The target is the glycine cleavage system H protein from Acholeplasmataceae, a member of a family of small lipoyl carrier proteins. The binder is a nanobody, and its site on the target spans strands, neighboring loops and helical segments near the C-terminus.

Target sequence: MKKFHKNHLWIKIEGNTAKVGLTSFKLADIGALNFLDLPEEGTRVLKDEGFGSYESTKTTGTFISPVSGVITKVNKDILDNPSSYDMMASEEAILELSDINLDEVNELLTEEEYEAYLENIEH

Starting nanobody: QVQLVESGGGLAKPGGSLRLSCVATGTIFRKTDMGWYRQAPGKDRELVAEIYKGGYPNYADSVKGRFTISRDDAKNAVYLQMSDLKSEDTAVYYCNIFRLSRSSGTVIAEFYWGQGTRVTVSS

Co-folded model of the target and the binder:
Amino acid sequence: MKKFHKNHLWIKIEGNTAKVGLTSFKLADIGALNFLDLPEEGTRVLKDEGFGSYESTKTTGTFISPVSGVITKVNKDILDNPSSYDMMASEEAILELSDINLDEVNELLTEEEYEAYLENIEH
Amino acid sequence: QVQLVESGGGLAKPGGSLRLSCVATGTIFRKTDMGWYRQAPGKDRELVAEIYKGGYPNYADSVKGRFTISRDDAKNAVYLQMSDLKSEDTAVYYCNIFRLSRSSGTVIAEFYWGQGTRVTVSS
């Protein structure tokens, strides 16, 4: 099941585990990534709180977690070569979570809701 | 019916301060995310700051360290304290509420915008 956060992260949920990545909109909007700062594996993250940061050619920013859970894997290929993570690669996850709070999933956007949100904020 | 009323805009000098307020009527803020956007002449609307229902703030890179967003759910209000103002902060500032209403398989994405309050920073 795929859901979206307003801070332009997608989450793919399977049981109580999940993969998390940036939407193609986000990757197009910020330009080429120079650096990602993600917490180490084993770190607990909380829904709607900052967990990491990025620097791109255009800006810097904070990753806001779509759900509470524990980081079990970070994508080292992206960390080692951030510019490879562009809008064409948006299906790639930056990290994986376990022990996610399933009740929080109901507060996330469907794809249709996310597309409506994008249209609203762009106008 | 939700209505948002912004106030606190006006003329400021570089380095000055203003405090924007947004008061909502017709709904309870408590389970919504709130934000401030701005639009300068000839530019697209951009996010300035947002505050999630749990109280965690997120800022655009251009205002981080200078602006502070806060909420008072008892008063149905969101605030933006602007400090160290710069000419590039000149814009119309809009308060925003985003929420999802879910019932019986129907999802309604609701977006509410205020009418805007103008901020002008000039020497």
């Amino acid at each position: 099941m795929k859901k979206f956060h307003k801070n332009h992260l997608w989450i793919k949920i399977e049981g109580n585990t999940a993969k998390v990545g940036l939407t193609s909109f986000k990757l197009a909007d910020i330009g080429a990534l120079n650096f990602l700062d993600l917490p180490e594996e084993g770190t607990r993250v909380l829904k709607d709180e900052g967990f990491g940061s990025y620097e791109s050619t255009k800006t810097t920013g904070t990753f806001i977690s779509p759900v509470s859970g524990v980081i079990t894997k970070v994508n080292k290929d992206i960390l080692d070569n951030p510019s490879s993570y562009d809008m064409m690669a948006s299906e790639e996850a930056i990290l994986e979570l376990s022990d996610i709070n399933l009740d929080e999933v109901n507060e996330l956007l469907t794809e249709e809701e996310y597309e409506a949100y994008l249209e609203n904020i762009e106008h | 019916q939700v209505q948002l009323v912004e106030s606190g805009g006006g003329l400021a000098k570089p380095g000055g301060s203003l405090r924007l307020s947004c008061v909502a009527t017709g709904t309870i803020f408590r389970k919504t995310d709130m934000g401030w956007y701005r639009q300068a002449p000839g530019k697209d609307r951009e996010l300035v700051a947002e505050i999630y229902k749990g109280g965690y703030p997120n800022y655009a890179d251009s205002v981080k360290g200078r602006f502070t967003i806060s909420r008072d759910d008892a008063k149905n209000a969101v605030y933006l304290q602007m400090s160290d103002l710069k000419s590039e902060d000149t814009a119309v500032y809009y308060c925003n509420i985003f929420r999802l209403s879910r019932s019986s398989g129907t999802v309604i994405a609701e977006f509410y915008w205020g009418q805007g309050t103008r901020v002008t920073v000039s020497s």

Every structure and every effect on binding described here is computed, not measured. Residues are numbered sequentially along each chain, without an antibody numbering scheme. Each step edits the working design, the best one so far, which at first is the starting nanobody.

## Step 1: Ser101Leu

Ser101Leu puts a larger, nonpolar side chain at a CDR3 position that has no steady contact with the target. The calculation is indifferent, and serine stays. Leucine finds no partner either, which probably explains the tie.

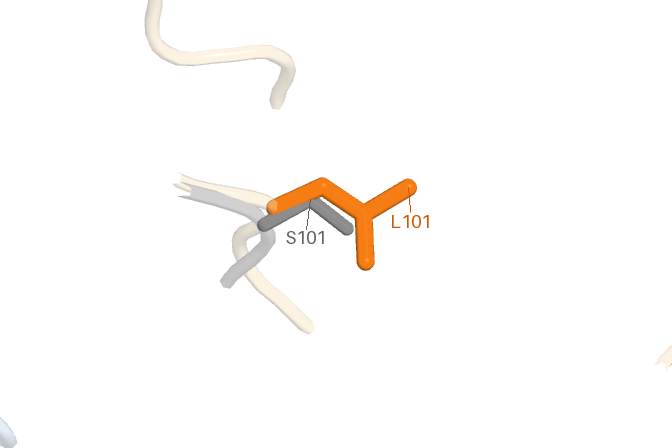
Ser101Leu, with no target residue near enough to draw; close-ups show the old side chain in gray, the new one in orange and target residues in blue. These views use one predicted model apiece and draw its polar contacts as dashes; the description keeps to bonds found in a majority of the models.

## Step 2: Phe111Gln

Phe111Gln replaces a CDR3 ring that rests against the target's helical Ala116, Tyr117 and Asn120. The edit is disfavored by the calculation and dropped. Glutamine still lies against Tyr117 and Asn120, and hydrogen-bonds to the latter, but loses Ala116. The new bond may not repay the cost of partly burying a polar amide.

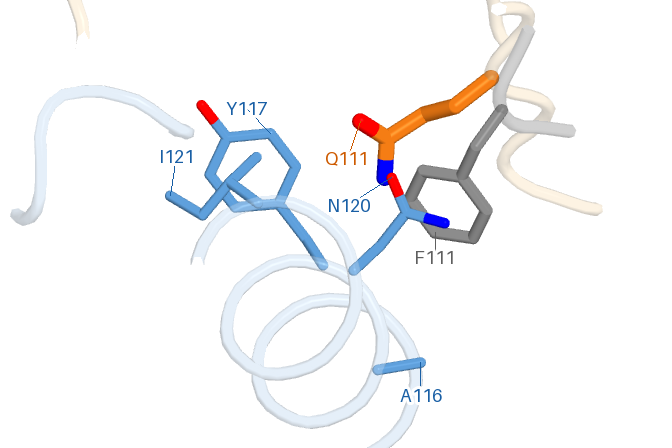
Phe111Gln beside target Ala116, Tyr117, Asn120 and Ile121.

## Step 3: Asp33Asn

In CDR1, Asp33 lies against the target's Lys6 and forms a salt bridge with it, while sitting close to the like charge of target Asp48. Asp33Asn keeps the shape and removes the charge. The calculation strongly disfavors it, and the binder can no longer be placed reliably. The salt bridge seems to be worth much more than any relief from repulsion.

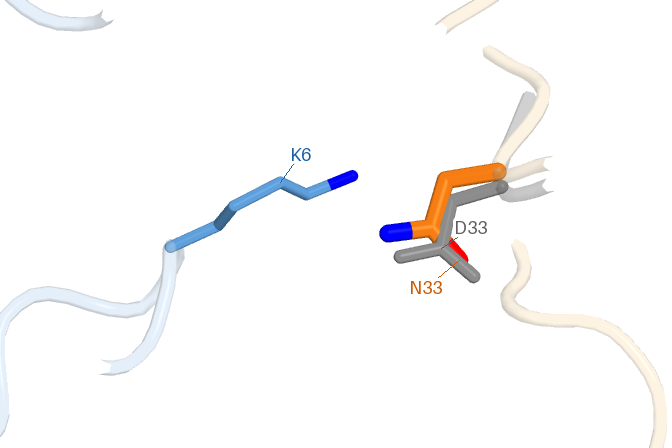
Asp33Asn near target Lys6, overlaid on the working design's pose.

## Step 4: Tyr56Arg

Tyr56Arg changes a CDR2 residue that covers the target's Asp48, Glu49, Gly50 and Ile64 and hydrogen-bonds to the Gly50 backbone. It is heavily disfavored, with no dependable model of the complex. A positive charge looks attractive beside an acidic loop, but arginine probably cannot reproduce the fit of the ring and its hydroxyl.

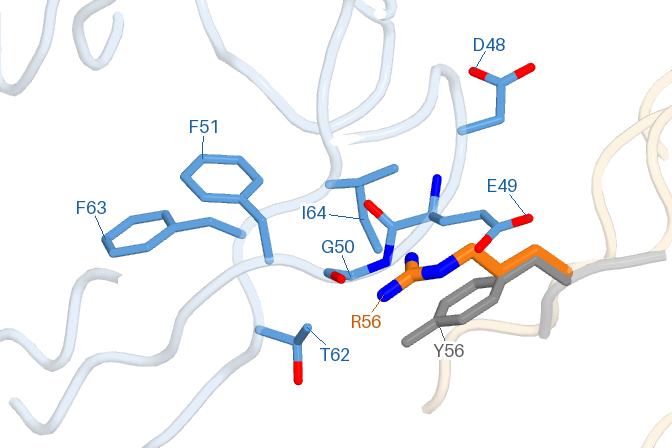
Tyr56Arg overlaid on the working design's pose, near target Asp48 to Phe51 and Thr62 to Ile64.

## Step 5: Tyr52Lys, Asn58Met, Phe98Gln and Phe111Gln

In CDR2, Tyr52Lys alters a ring that touches the target's His5, Asp48 and Ile64, and Asn58Met alters another neighbor of Ile64. In CDR3, Phe98Gln replaces a contact with target Lys6, Leu109 and Tyr117, and Phe111Gln again changes the residue on the helix.

The calculation disfavors the set by a wide margin and settles on no clear binding mode. Losing so much aromatic surface is a plausible cause, though the blame cannot be divided among the edits.

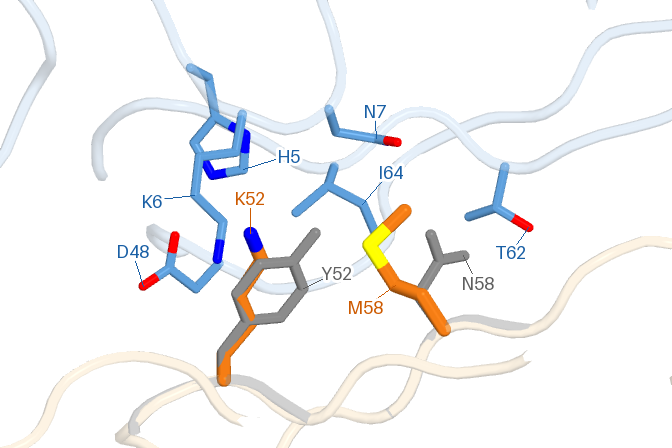
Tyr52Lys and Asn58Met overlaid on the working design's pose, near target His5, Lys6, Asn7, Asp48, Thr62 and Ile64.

## Step 6: Val107Ala

Val107Ala trims a CDR3 side chain that leans on the target's Glu113. The variant is neither favored nor disfavored, so valine remains. Alanine only grazes Glu113, and the binder's Leu100 also loses contact with that residue. These contacts apparently contribute little.

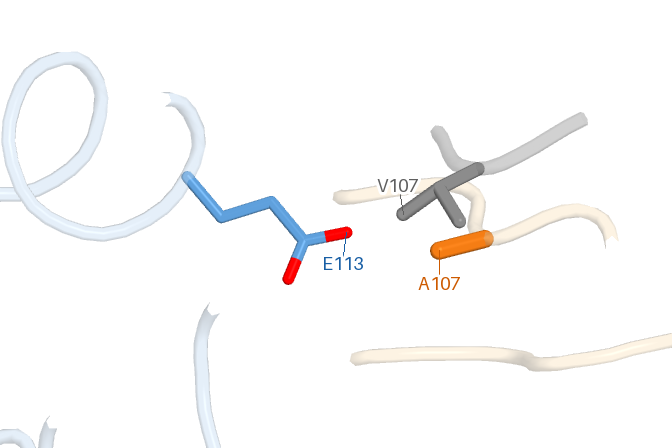
Val107Ala beside target Glu113.

## Step 7: Phe111Leu

Phe111Leu puts an aliphatic side chain where the ring meets target Ala116, Tyr117 and Asn120. The calculation sees little difference, and phenylalanine is retained. Leucine keeps Tyr117 and Asn120 and, like glutamine in step 2, gives up Ala116. Since only glutamine carries a penalty, nonpolar character probably matters more here than aromaticity or reaching Ala116.

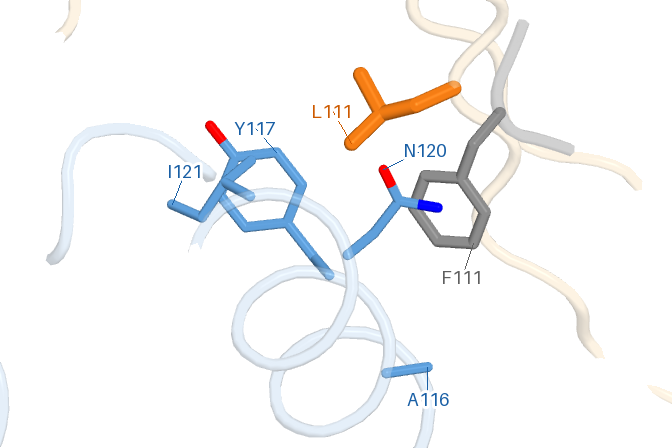
Phe111Leu beside target Ala116, Tyr117, Asn120 and Ile121.

## Step 8: Leu100Lys

Leu100Lys brings a charge to a CDR3 position that touches the target's Leu109 and Glu113. The result is about level with the working design, which stays unchanged.

Lysine forms a salt bridge with Glu113, hydrogen-bonds to the target's Leu108 backbone and lies against its Glu107. The binder's Ala109 and Trp113 gain contact with target Glu113 and Ile121, respectively. However, the binder's Arg102 loses its hydrogen bonds to the Asn106 and Leu108 backbones, and Phe98 leaves target Tyr117. Gains and losses seem to cancel, perhaps because lysine and arginine compete for one patch.

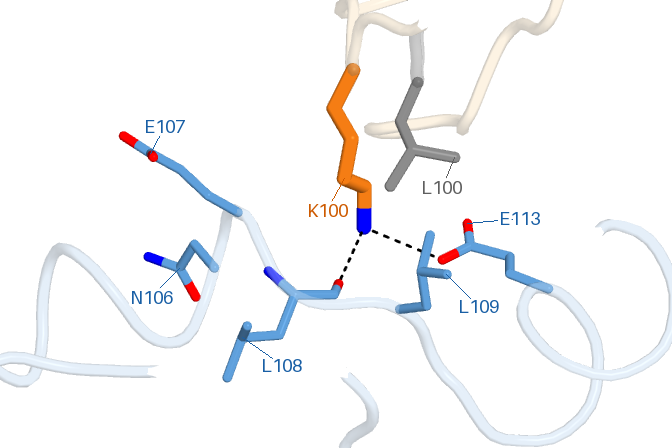
Leu100Lys beside target Asn106 to Leu109 and Glu113.

## Step 9: Tyr52Leu, Tyr56Leu, Arg102Tyr and Phe111Leu

Tyr52Leu and Tyr56Leu replace the CDR2 rings around target Asp48 and Ile64, and Phe111Leu the ring on the helix. Arg102Tyr changes a residue that forms a salt bridge with target Glu113 and hydrogen-bonds to the Asn106 and Leu108 backbones.

This combination is strongly disfavored, and its placement is uncertain. Phe111Leu is neutral alone, so suspicion falls on the other edits without singling out one.

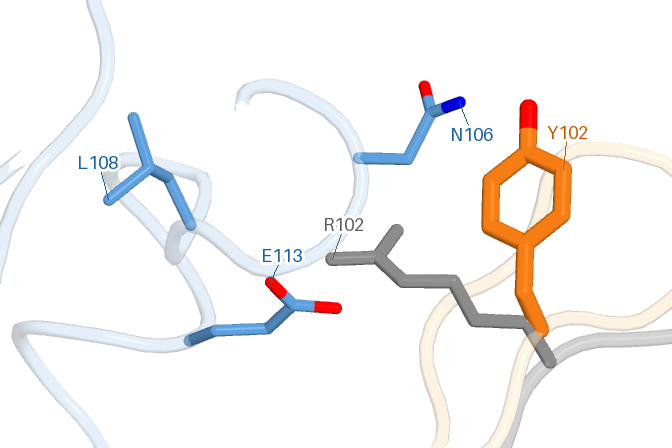
Arg102Tyr overlaid on the working design's pose, near target Asn106, Leu108 and Glu113.

## Step 10: Asp33Ser, Lys53Asn, Tyr56Met and Phe111Gly

Asp33Ser and Lys53Asn change the binder's salt-bridge partners for target Lys6 and Glu107, respectively. Tyr56Met replaces the ring on the acidic loop, and Phe111Gly removes the side chain facing Tyr117 and Asn120.

The calculation heavily disfavors the group and yields no trustworthy complex. Step 3 suggests that losing the charge on Asp33 could be enough, so little can be learned about the other edits.

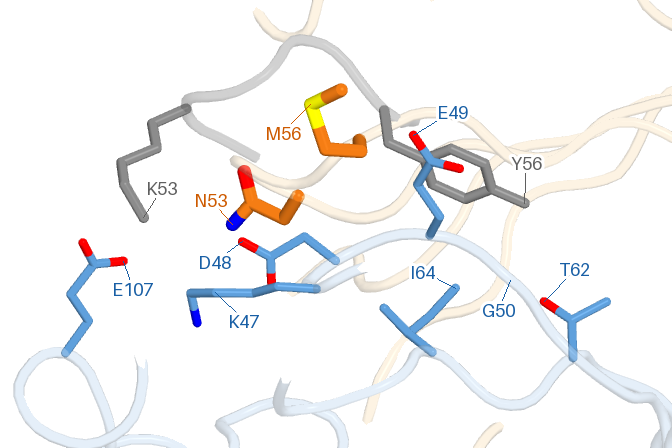
Tyr56Met and Lys53Asn near target Lys47 to Gly50, Thr62, Ile64 and Glu107.

## Step 11: Tyr56Pro

Tyr56Pro swaps the residue covering target Asp48 to Gly50 and Ile64 for a compact one that restricts the backbone. It too is sharply disfavored, and no reliable pose emerges. Proline may distort CDR2, but since flexible arginine also fares badly, loss of the tyrosine's packing and hydrogen bond is the simpler explanation.

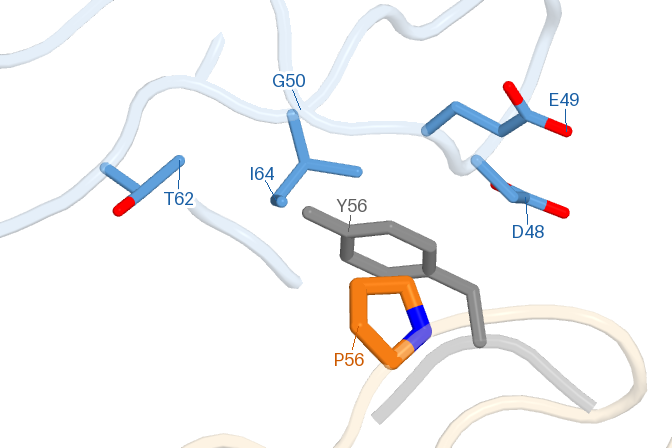
Tyr56Pro near target Asp48 to Gly50, Thr62 and Ile64.

## Step 12: Tyr52Trp, Tyr56Arg, Leu100Val and Arg102Thr

Tyr52Trp enlarges the ring against target His5, Asp48 and Ile64, while Tyr56Arg again alters its CDR2 neighbor. Leu100Val shortens a contact with target Leu109 and Glu113, and Arg102Thr replaces the side chain linking to Asn106, Leu108 and Glu113.

The calculation strongly disfavors this set, leaving the binding mode unresolved. Tyr56Arg has that effect alone, so the other edits cannot be judged.

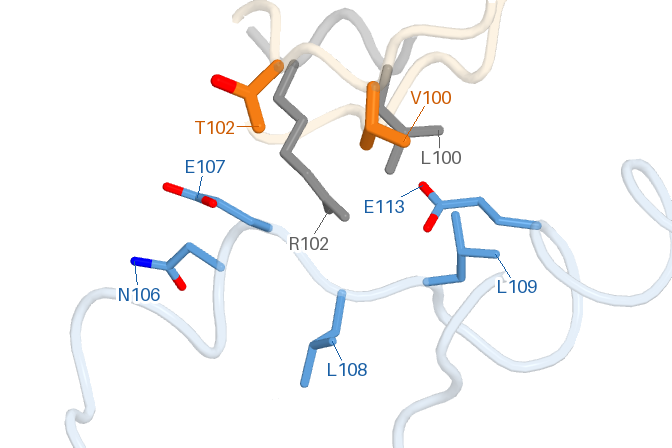
Arg102Thr and Leu100Val overlaid on the working design's pose, near target Asn106 to Leu109 and Glu113.

## Step 13: Ala109Leu

Ala109Leu lengthens a CDR3 side chain that makes no steady contact with the target. The edit is favored by the calculation and joins the working design.

The new leucine lies against the target's Glu113, while the binder's Val107 loses that contact and Leu100 now only brushes the target. Glutamate has a nonpolar stem, and leucine may cover it better from this position. With contacts lost as well as gained, that explanation is tentative.

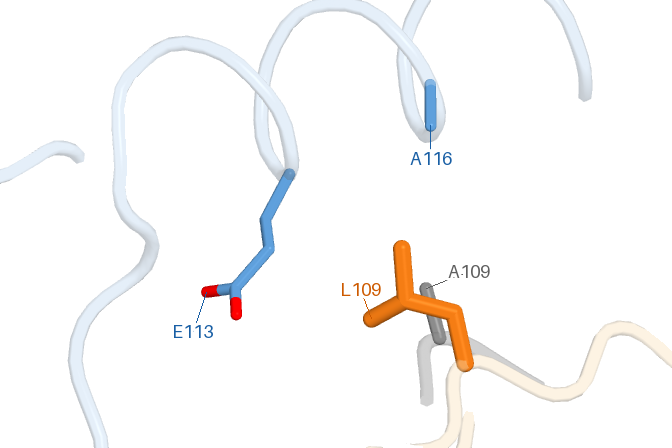
Binder edit Ala109Leu beside target Glu113 and Ala116.

## Step 14: Gly54Asn, Leu100Lys, Arg102Ile and Ser103Thr

Gly54Asn in CDR2 and Ser103Thr in CDR3 change residues with no steady target contact. Leu100Lys changes one that now just skims target Glu107 to Leu109 and Glu113. Arg102Ile replaces the arginine that bonds to target Asn106, Leu108 and Glu113 and sits near the like charge of Lys3.

The calculation favors the set, and all four edits are carried forward.

Asn54 hydrogen-bonds to the target's Lys47 backbone. Lys100 takes over the Glu113 salt bridge and the Leu108 backbone bond, along with the proximity to Lys3. Ile102 scarcely reaches Asn106, and Thr103 has no steady partner. Target Lys6 gains contact with the binder's Tyr52 and loses it with Phe98. Removing the arginine may relieve the competition suspected in step 8, but the added CDR2 bond could matter too, and no edit can take sole credit.

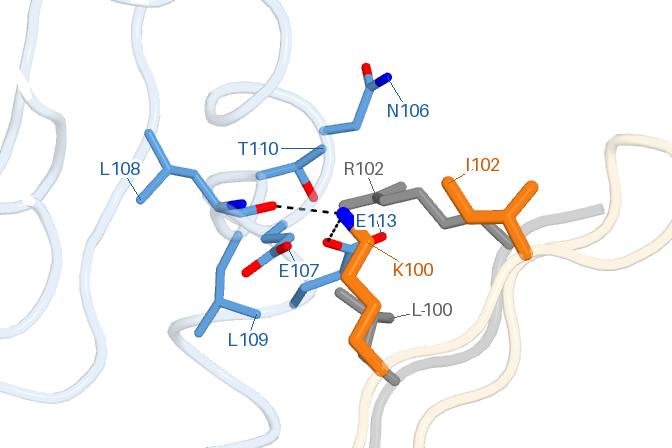
Leu100Lys and Arg102Ile beside target Asn106 to Thr110 and Glu113.

## Step 15: Tyr52Asn

Tyr52Asn shrinks the ring that now touches the target's His5, Lys6, Asp48 and Ile64. The calculation disfavors it by a large margin, so tyrosine stays.

Asparagine hydrogen-bonds to the Asp48 backbone but supplies none of the ring's packing. The binder's Lys53 switches its salt bridge from target Glu107 to Asp48, Asn54 loses its bond to Lys47, and Asp61 gains one to target Thr59. The ring probably both fills this space and keeps CDR2 in position, which the new polar contacts cannot make up for.

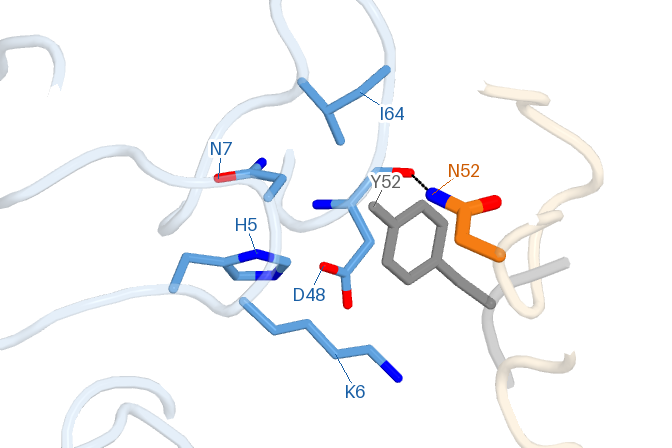
Tyr52Asn beside target His5, Lys6, Asn7, Asp48 and Ile64.

## Step 16: Asp33Gln, Asn54Thr, Tyr56Phe and Asn58Arg

Asp33Gln neutralizes the partner of target Lys6, and Asn54Thr changes the residue bonded to the Lys47 backbone. Tyr56Phe removes the hydroxyl from the residue bonded to Gly50, and Asn58Arg lengthens a neighbor of Ile64.

Together they are strongly disfavored, and none is kept. Gln33 touches Lys6 without a salt bridge, and Thr54 makes only glancing contact. Phe56 still covers Glu49, Gly50 and Ile64 but loses Asp48 and the hydrogen bond. Arg58 bonds to target Asn7 but approaches the like charge of Lys26, while the Lys6 contact passes from Tyr52 back to Phe98. The lost salt bridge is a likely contributor, given step 3, though the effects cannot be separated.

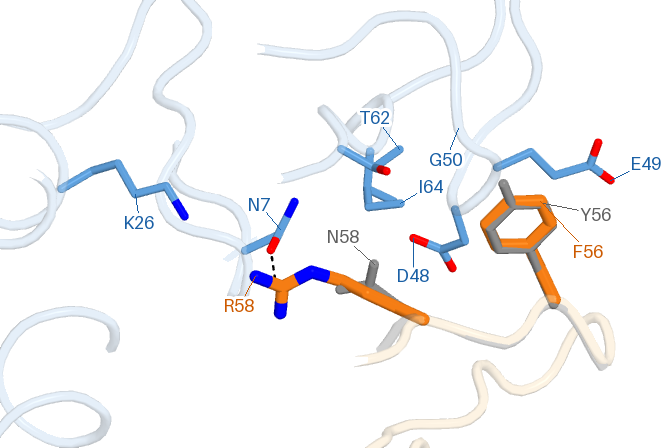
Tyr56Phe and Asn58Arg near target Asn7, Lys26, Asp48 to Gly50, Thr62 and Ile64.

## The resulting design

The best design overall comes from step 14 and carries Gly54Asn, Leu100Lys, Arg102Ile, Ser103Thr and Ala109Leu. The calculation favors it far above the starting nanobody and models its interface with confidence.

Final nanobody: QVQLVESGGGLAKPGGSLRLSCVATGTIFRKTDMGWYRQAPGKDRELVAEIYKNGYPNYADSVKGRFTISRDDAKNAVYLQMSDLKSEDTAVYYCNIFRKSITSGTVILEFYWGQGTRVTVSS

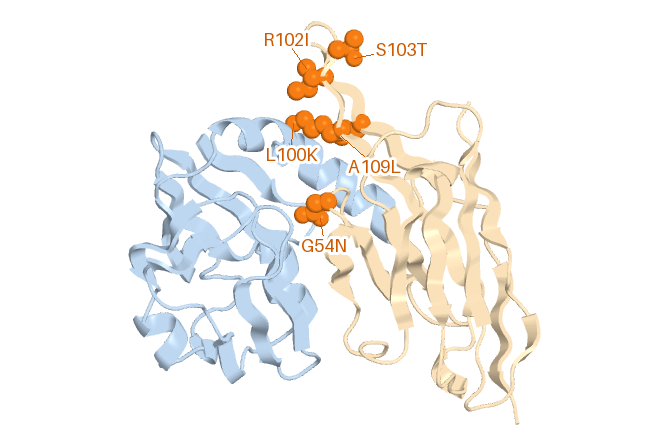
The whole final complex, with the target in pale blue, the binder in pale orange and side chains that differ from the start as orange spheres.

## What this target wants

The predictions most clearly favor keeping three binder residues. Asp33 supplies a negative charge for target Lys6. Tyr52 lies against His5, Lys6, Asp48 and Ile64, and Tyr56 covers the Asp48 to Gly50 loop while bonding to its backbone.

Along the target's helix, they favor nonpolar side chains: phenylalanine or leucine at binder position 111 against Tyr117 and Asn120, and leucine at position 109 against Glu113. Lys100 facing Glu113 and Asn54 reaching the Lys47 backbone are favored only as part of a set that also replaces Arg102 and Ser103. Phe98, Lys53 and the framework's Tyr37, Arg45, Asp61 and Trp113 also make modelled contacts, but none is tested alone. The single edits at binder positions 101 and 107 make little difference.

The predictions argue against neutralizing Asp33, replacing Tyr52 with a small polar residue, putting arginine or proline at position 56, or putting glutamine at position 111. At positions 52 and 111, a new hydrogen bond does not compensate for the nonpolar surface given up.